# Mutating a nanobody against a growth inhibitor protein

The target was a protein annotated as a growth inhibitor: MTAEPGAIVAIPFPFSDLTTRKRRPVLVLSEVDRFGDFAALAVTSAPTRTHAVEITSEVLTEGSLPKTSWVRYDKIFTLSSRLITHQYAKLGEPTFADIRAHFCRHFGC

The starting binder was a 115-residue nanobody: QLQLVESGGGLVQAGGSMRLSCAASRNIIDYWVGWHRQAPGKQRELVAKILGSRTDYADSVKGRFTISRDNTKNTVYLQMNSLKVEDTAVYYCAAIGFEGDYEYWGQGTQVTVSS

The site combined strands and loops of the target: a basic stretch from R21 to R24 followed by P25, plus V43 to A46, G63 to K67, S69, and H86 to Y88. The nanobody met it with W32 from its first binding loop (CDR1), K49, L51 and R54 from CDR2, and residues 96 to 103 from CDR3. Numbering runs sequentially along each chain and follows no antibody scheme.

Every structure here was modeled, and every binding outcome is a prediction rather than a measurement. Each design was built on the running best, initially the starting nanobody, and its mutations were carried forward only if it ranked higher.

Design 1. G97S/G100E was predicted to weaken affinity greatly. Both CDR3 glycines had hydrogen-bonded through their backbones, G97 to target Y88 and G100 to the backbone of target R23. The mutant could not be placed reliably. Added side chains may have crowded the loop or restricted its shape, though either mutation could have been responsible.

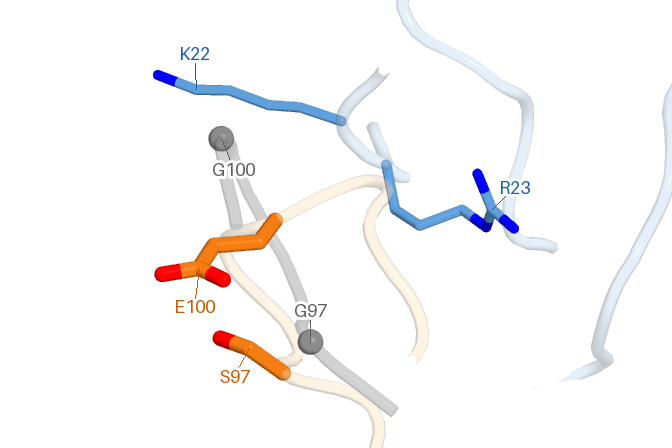
G97S/G100E laid onto the earlier pose near target K22 and R23, with old side chains in gray, new ones in orange and target residues in blue. Only one of the repeated predictions is pictured each time, with dashes for its possible hydrogen bonds; only those that persist from model to model count as bonds in the text.

Design 2. For Y102F/E103A, the prediction was much reduced binding. In CDR3, Y102 had rested against target R21 and K22, while E103 formed a salt bridge with target R23. The mutations removed a hydroxyl and a negative charge, and no dependable binding geometry emerged. Losing an acid beside this basic stretch was a plausible cause.

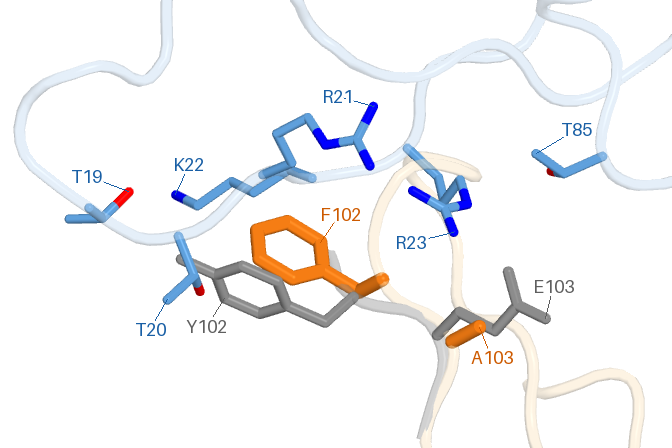
Y102F/E103A laid onto the earlier pose beside target R21, K22 and R23.

Design 3. Under W32L/E99I, predicted affinity went down. W32 in CDR1 had lain against target S64, H86 and Y88. E99 in CDR3 had touched target P25 and T44 and hydrogen-bonded to T44 and S45. The new contacts were uncertain, but leucine covers less surface than tryptophan, and isoleucine's side chain cannot form hydrogen bonds.

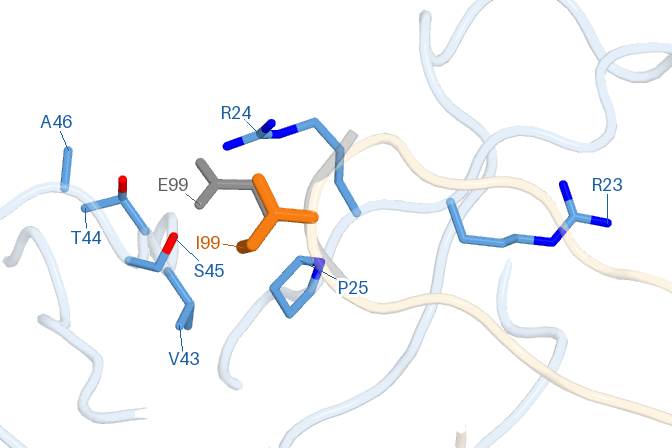
E99I near target P25, T44 and S45.

Design 4. Y102H/E103D was expected to raise affinity, and it became the running best. H102 kept contact with target K22 but not R21, and the shorter D103 preserved both the packing and the salt bridge with target R23. Elsewhere, binder W32 gained a hydrogen bond to the backbone of target S64. The smaller side chains may have let the nanobody settle differently.

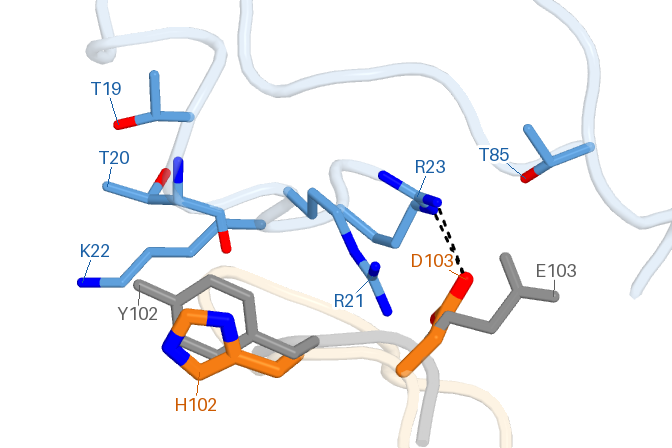
Y102H/E103D beside target R21, K22 and R23.

Design 5. F98Y/H102T improved predicted affinity, and both mutations were carried forward. F98 in CDR3 had sat among target P25, L65, P66 and Y88, a largely hydrophobic patch. Tyrosine kept that packing and added a hydrogen bond to target S69, although the backbone hydrogen bond from this position to target Y88 disappeared. T102 touched both target R21 and K22. Either the new hydroxyl on the ring or the recovered R21 contact could have helped.

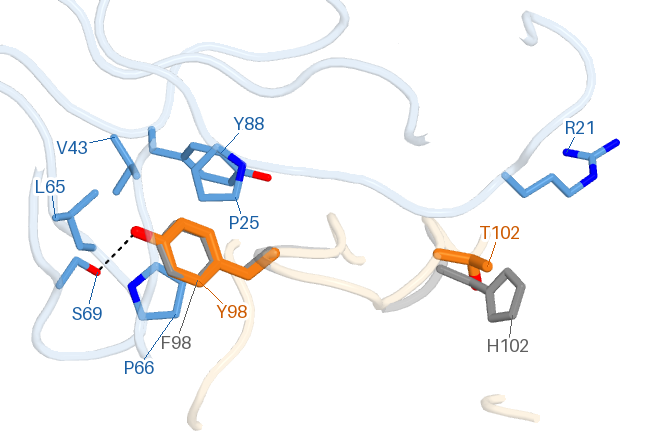
F98Y/H102T with target R21, P25, L65, P66, S69 and Y88.

Design 6. For R54E/G100D, the prediction was essentially unchanged binding, so the running best stayed. In CDR2, E54 still lay against target G63 and S64 but lacked arginine's hydrogen bond to the G63 backbone. D100 kept the backbone pairing with target R23 and added a salt bridge to target R24, while binder T102 lost contact with target R21. Gains and losses may have canceled, and glycine was apparently not essential at position 100.

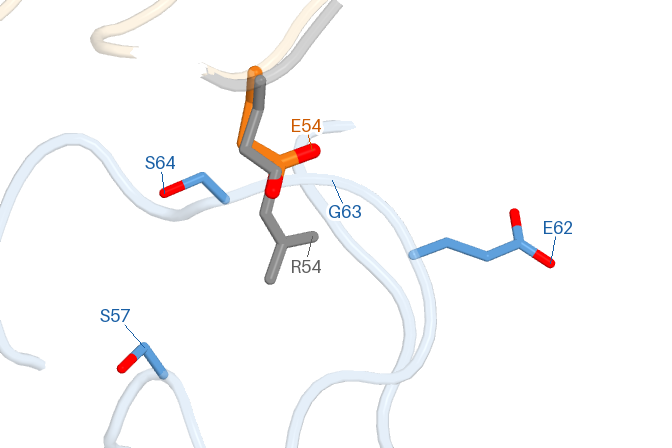
R54E beside target G63 and S64.

Design 7. Under W32T/K49T, predicted affinity fell sharply. In the running best, W32 spanned target G63, S64, H86 and Y88 and hydrogen-bonded to the backbones of S64 and Y88. K49 in CDR2 hydrogen-bonded to target H86 and the Q87 backbone. T32 only grazed target H86, and T49 made no lasting contact, suggesting that threonine was too short at these positions.

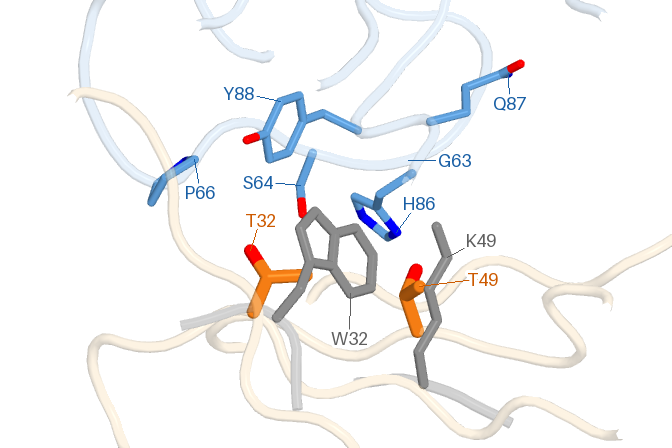
W32T/K49T with target S64, H86, Q87 and Y88.

Design 8. Y98M/E99H was expected to lower affinity greatly. Methionine lacked the ring that had sat in the target's hydrophobic patch and the hydroxyl that could reach target S69. Histidine replaced the carboxylate facing target T44 and S45. The modeled complex was too uncertain to show the new contacts, but disturbing both neighbors probably undermined the middle of CDR3.

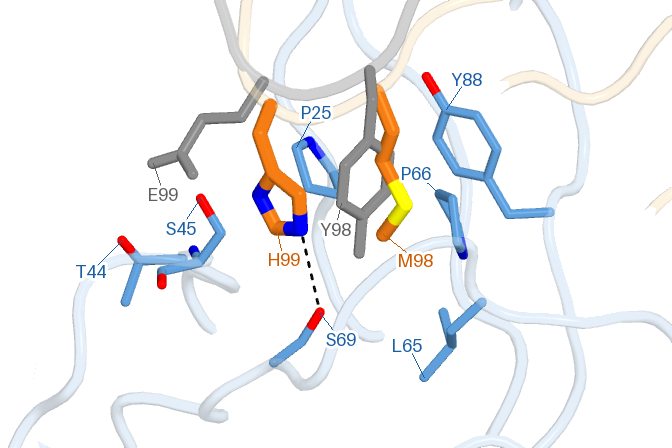
Y98M/E99H with target P25, T44, S45, S69 and Y88.

Design 9. I96P/G100L severely weakened predicted affinity. In CDR3, I96 had leaned on target H86, and G100 had paired with the backbone of target R23. The mutant found no convincing position on the target. Proline may have distorted the loop, or leucine may have been a poor fit beside the target's charged residues.

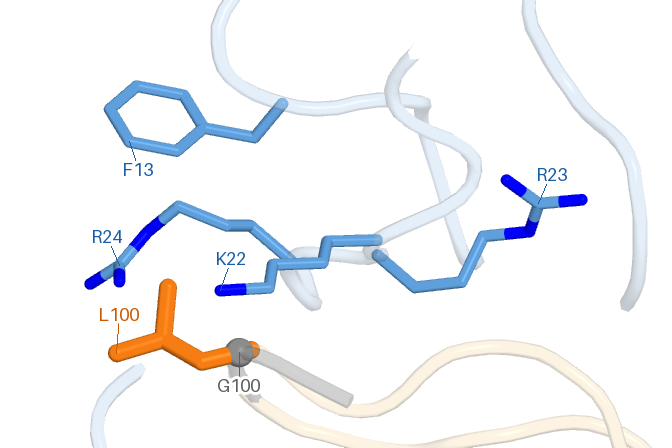
G100L near target F13, K22, R23 and R24.

Design 10. For W32R/R54D, the prediction was far weaker binding. R32 retained the hydrogen bonds to the backbones of target S64 and Y88 and also bonded to the S64 side chain, but tryptophan's packing was gone. D54 traded arginine's contacts for a hydrogen bond to target S64, and binder K49 lost its bond to target Q87. Hydrogen bonds seemed a poor substitute for a broad aromatic surface here, although W32R was not tested alone.

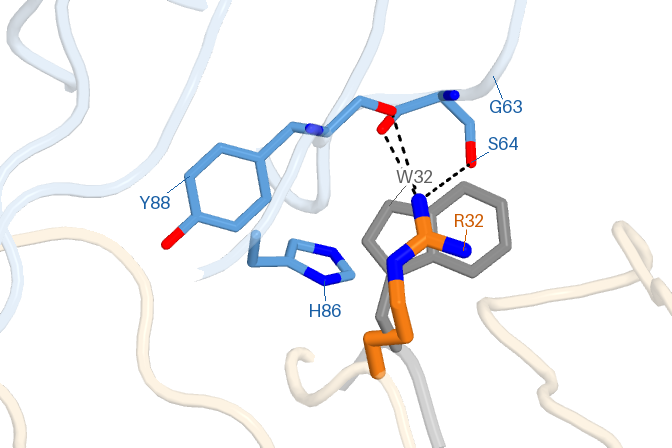
W32R among target G63, S64, H86 and Y88.

Design 11. Under G97A/D101Y, computed affinity dropped steeply. Both CDR3 residues had bound through their backbones, G97 to target Y88 and D101 to target R23, and the mutant's placement was unreliable. As in design 1, position 97 may have had no room for a side chain, but the bulky, uncharged tyrosine could also have been at fault.

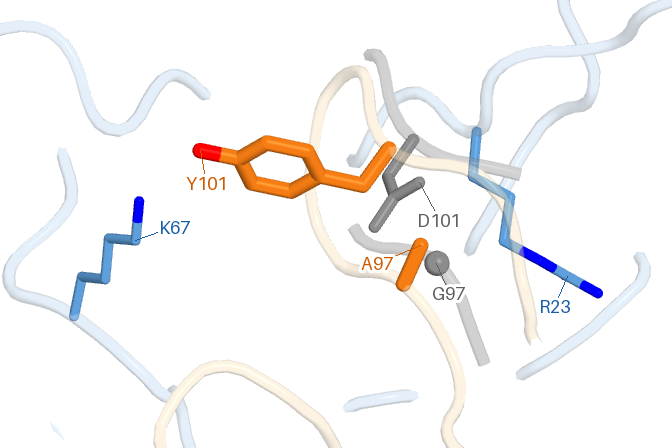
G97A/D101Y with target R23 and K67.

Design 12. Y98V/T102A was expected to lower affinity by a wide margin. Y98 had reached across the hydrophobic patch to target S69, and T102 had touched target R21 and K22. No trustworthy arrangement was found for the mutant. Both replacements were smaller and lacked a hydroxyl, so they probably covered these surfaces less well.

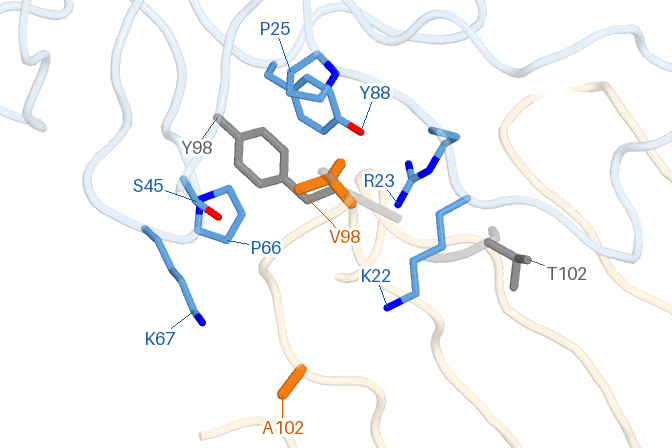
Y98V/T102A with target K22, P25, P66 and Y88.

Design 13. R54Y/E99P greatly weakened modeled affinity. R54 had contacted target G63 and S64, and E99 had hydrogen-bonded to target T44 and S45. The new contacts could not be established. Proline cannot reproduce glutamate's side-chain bonds and also constrains the backbone, making it the likelier culprit.

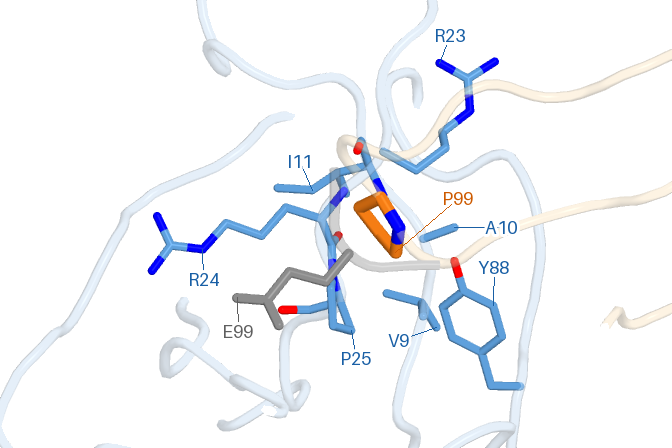
E99P laid onto the earlier pose near target R23, R24, P25 and Y88.

Design 14. For R54S/D101E, the prediction was enhanced binding, and this became the running best. S54 only brushed target G63 and S64, giving up arginine's hydrogen bond, while E101 kept the backbone pairing with target R23. These contacts did not explain the gain.

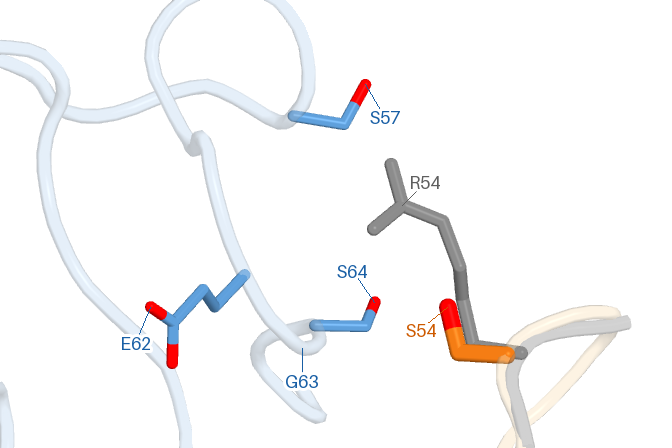
R54S beside target G63 and S64.

Design 15. Under Y98W/T102D, predicted affinity went down sharply. W98 retained tyrosine's contacts, including the hydrogen bond to target S69, and also reached target I8. However, D102 merely skimmed target T20 and R21, and binder W32 lost its packing against target G63 and H86 and its bond to the Y88 backbone. The larger ring may have displaced W32, or the weaker contact at 102 may have shifted the binder.

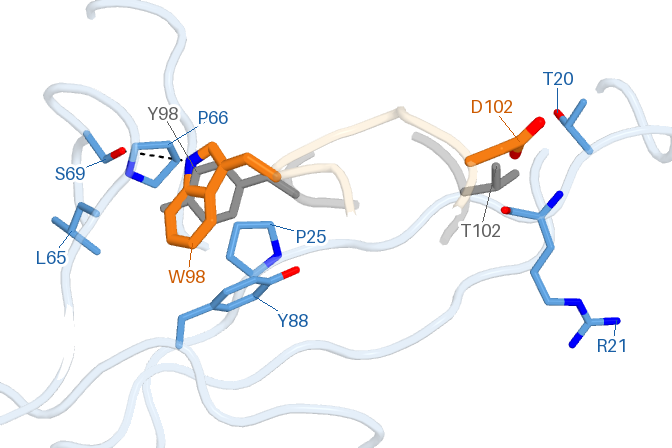
Y98W/T102D with target T20, R21, P25, S69 and Y88.

Design 16. T102S/D103E was expected to lower affinity greatly. Without threonine's methyl group, S102 hardly reached target R21 and K22. E103 kept the salt bridge to target R23 and gained a backbone hydrogen bond with target R21, but no longer packed against R23. Binder W32 also lost contacts with target G63 and S64. As in design 4, changes at this end of CDR3 seemed to affect how CDR1 sat.

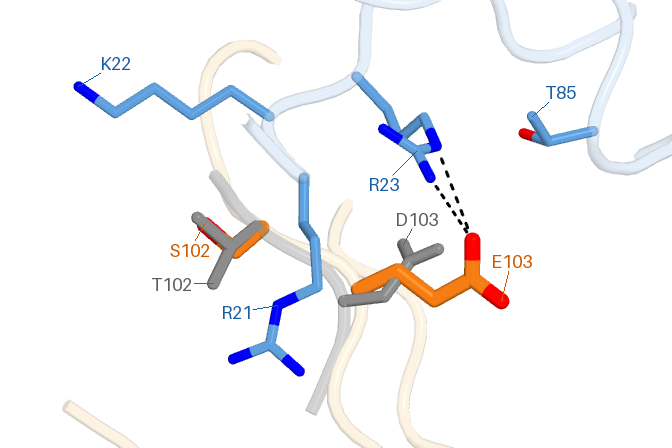
T102S/D103E beside target R21, K22 and R23.

Design 17. I96L/G100R was predicted to weaken affinity severely. L96 still touched target H86. R100 kept the backbone pairing with target R23 and reached target F13, but brought its positive charge close to target R24. Binder W32 lost its bond to target Y88, and T102 lost contact with target K22. Repulsion was a reasonable explanation, given that aspartate had been tolerated at position 100.

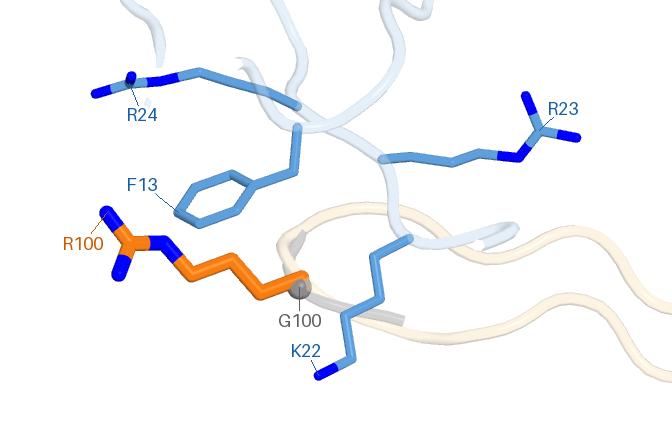
G100R near target F13, R23 and R24.

The best overall was design 14, which carried R54S/F98Y/D101E/Y102T/E103D relative to the start. Its predicted binding was far better than the starting nanobody's, and its interface was modeled with moderate confidence.

Its sequence was: QLQLVESGGGLVQAGGSMRLSCAASRNIIDYWVGWHRQAPGKQRELVAKILGSSTDYADSVKGRFTISRDNTKNTVYLQMNSLKVEDTAVYYCAAIGYEGETDYWGQGTQVTVSS

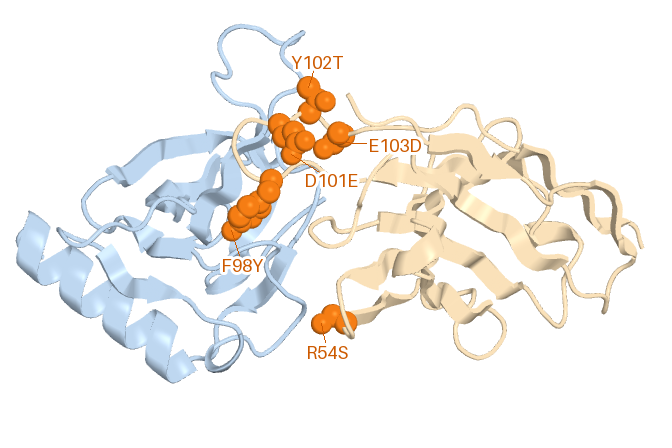
The final complex, with the target in pale blue, the binder in pale orange and the side chains that differ from the start as orange spheres.

For this target, the predictions favored an interface built around aromatic residues at binder positions 32 and 98. Tryptophan at 32 spanned target G63, S64, H86 and Y88, while tyrosine at 98 sat among target P25, L65, P66 and Y88 and bonded to S69. Glutamate at 99 supplied hydrogen bonds to target T44 and S45. Binder K49 and I96 supported the contact around target H86, and L51, which was never varied, lay against target S64 to P66. Position 54 needed no long side chain.

Along the target's basic stretch, the predictions favored backbone pairing from binder G100 and E101, with threonine at 102 and aspartate at 103 for the salt bridge to target R23. They disfavored designs that replaced W32, G97 or E99, put a nonaromatic residue or tryptophan at 98, trimmed T102, or placed a positive charge beside target R24. Extra negative charge was no guarantee of a gain, either. Because every design changed two residues, these preferences are inferences from pairs of mutations.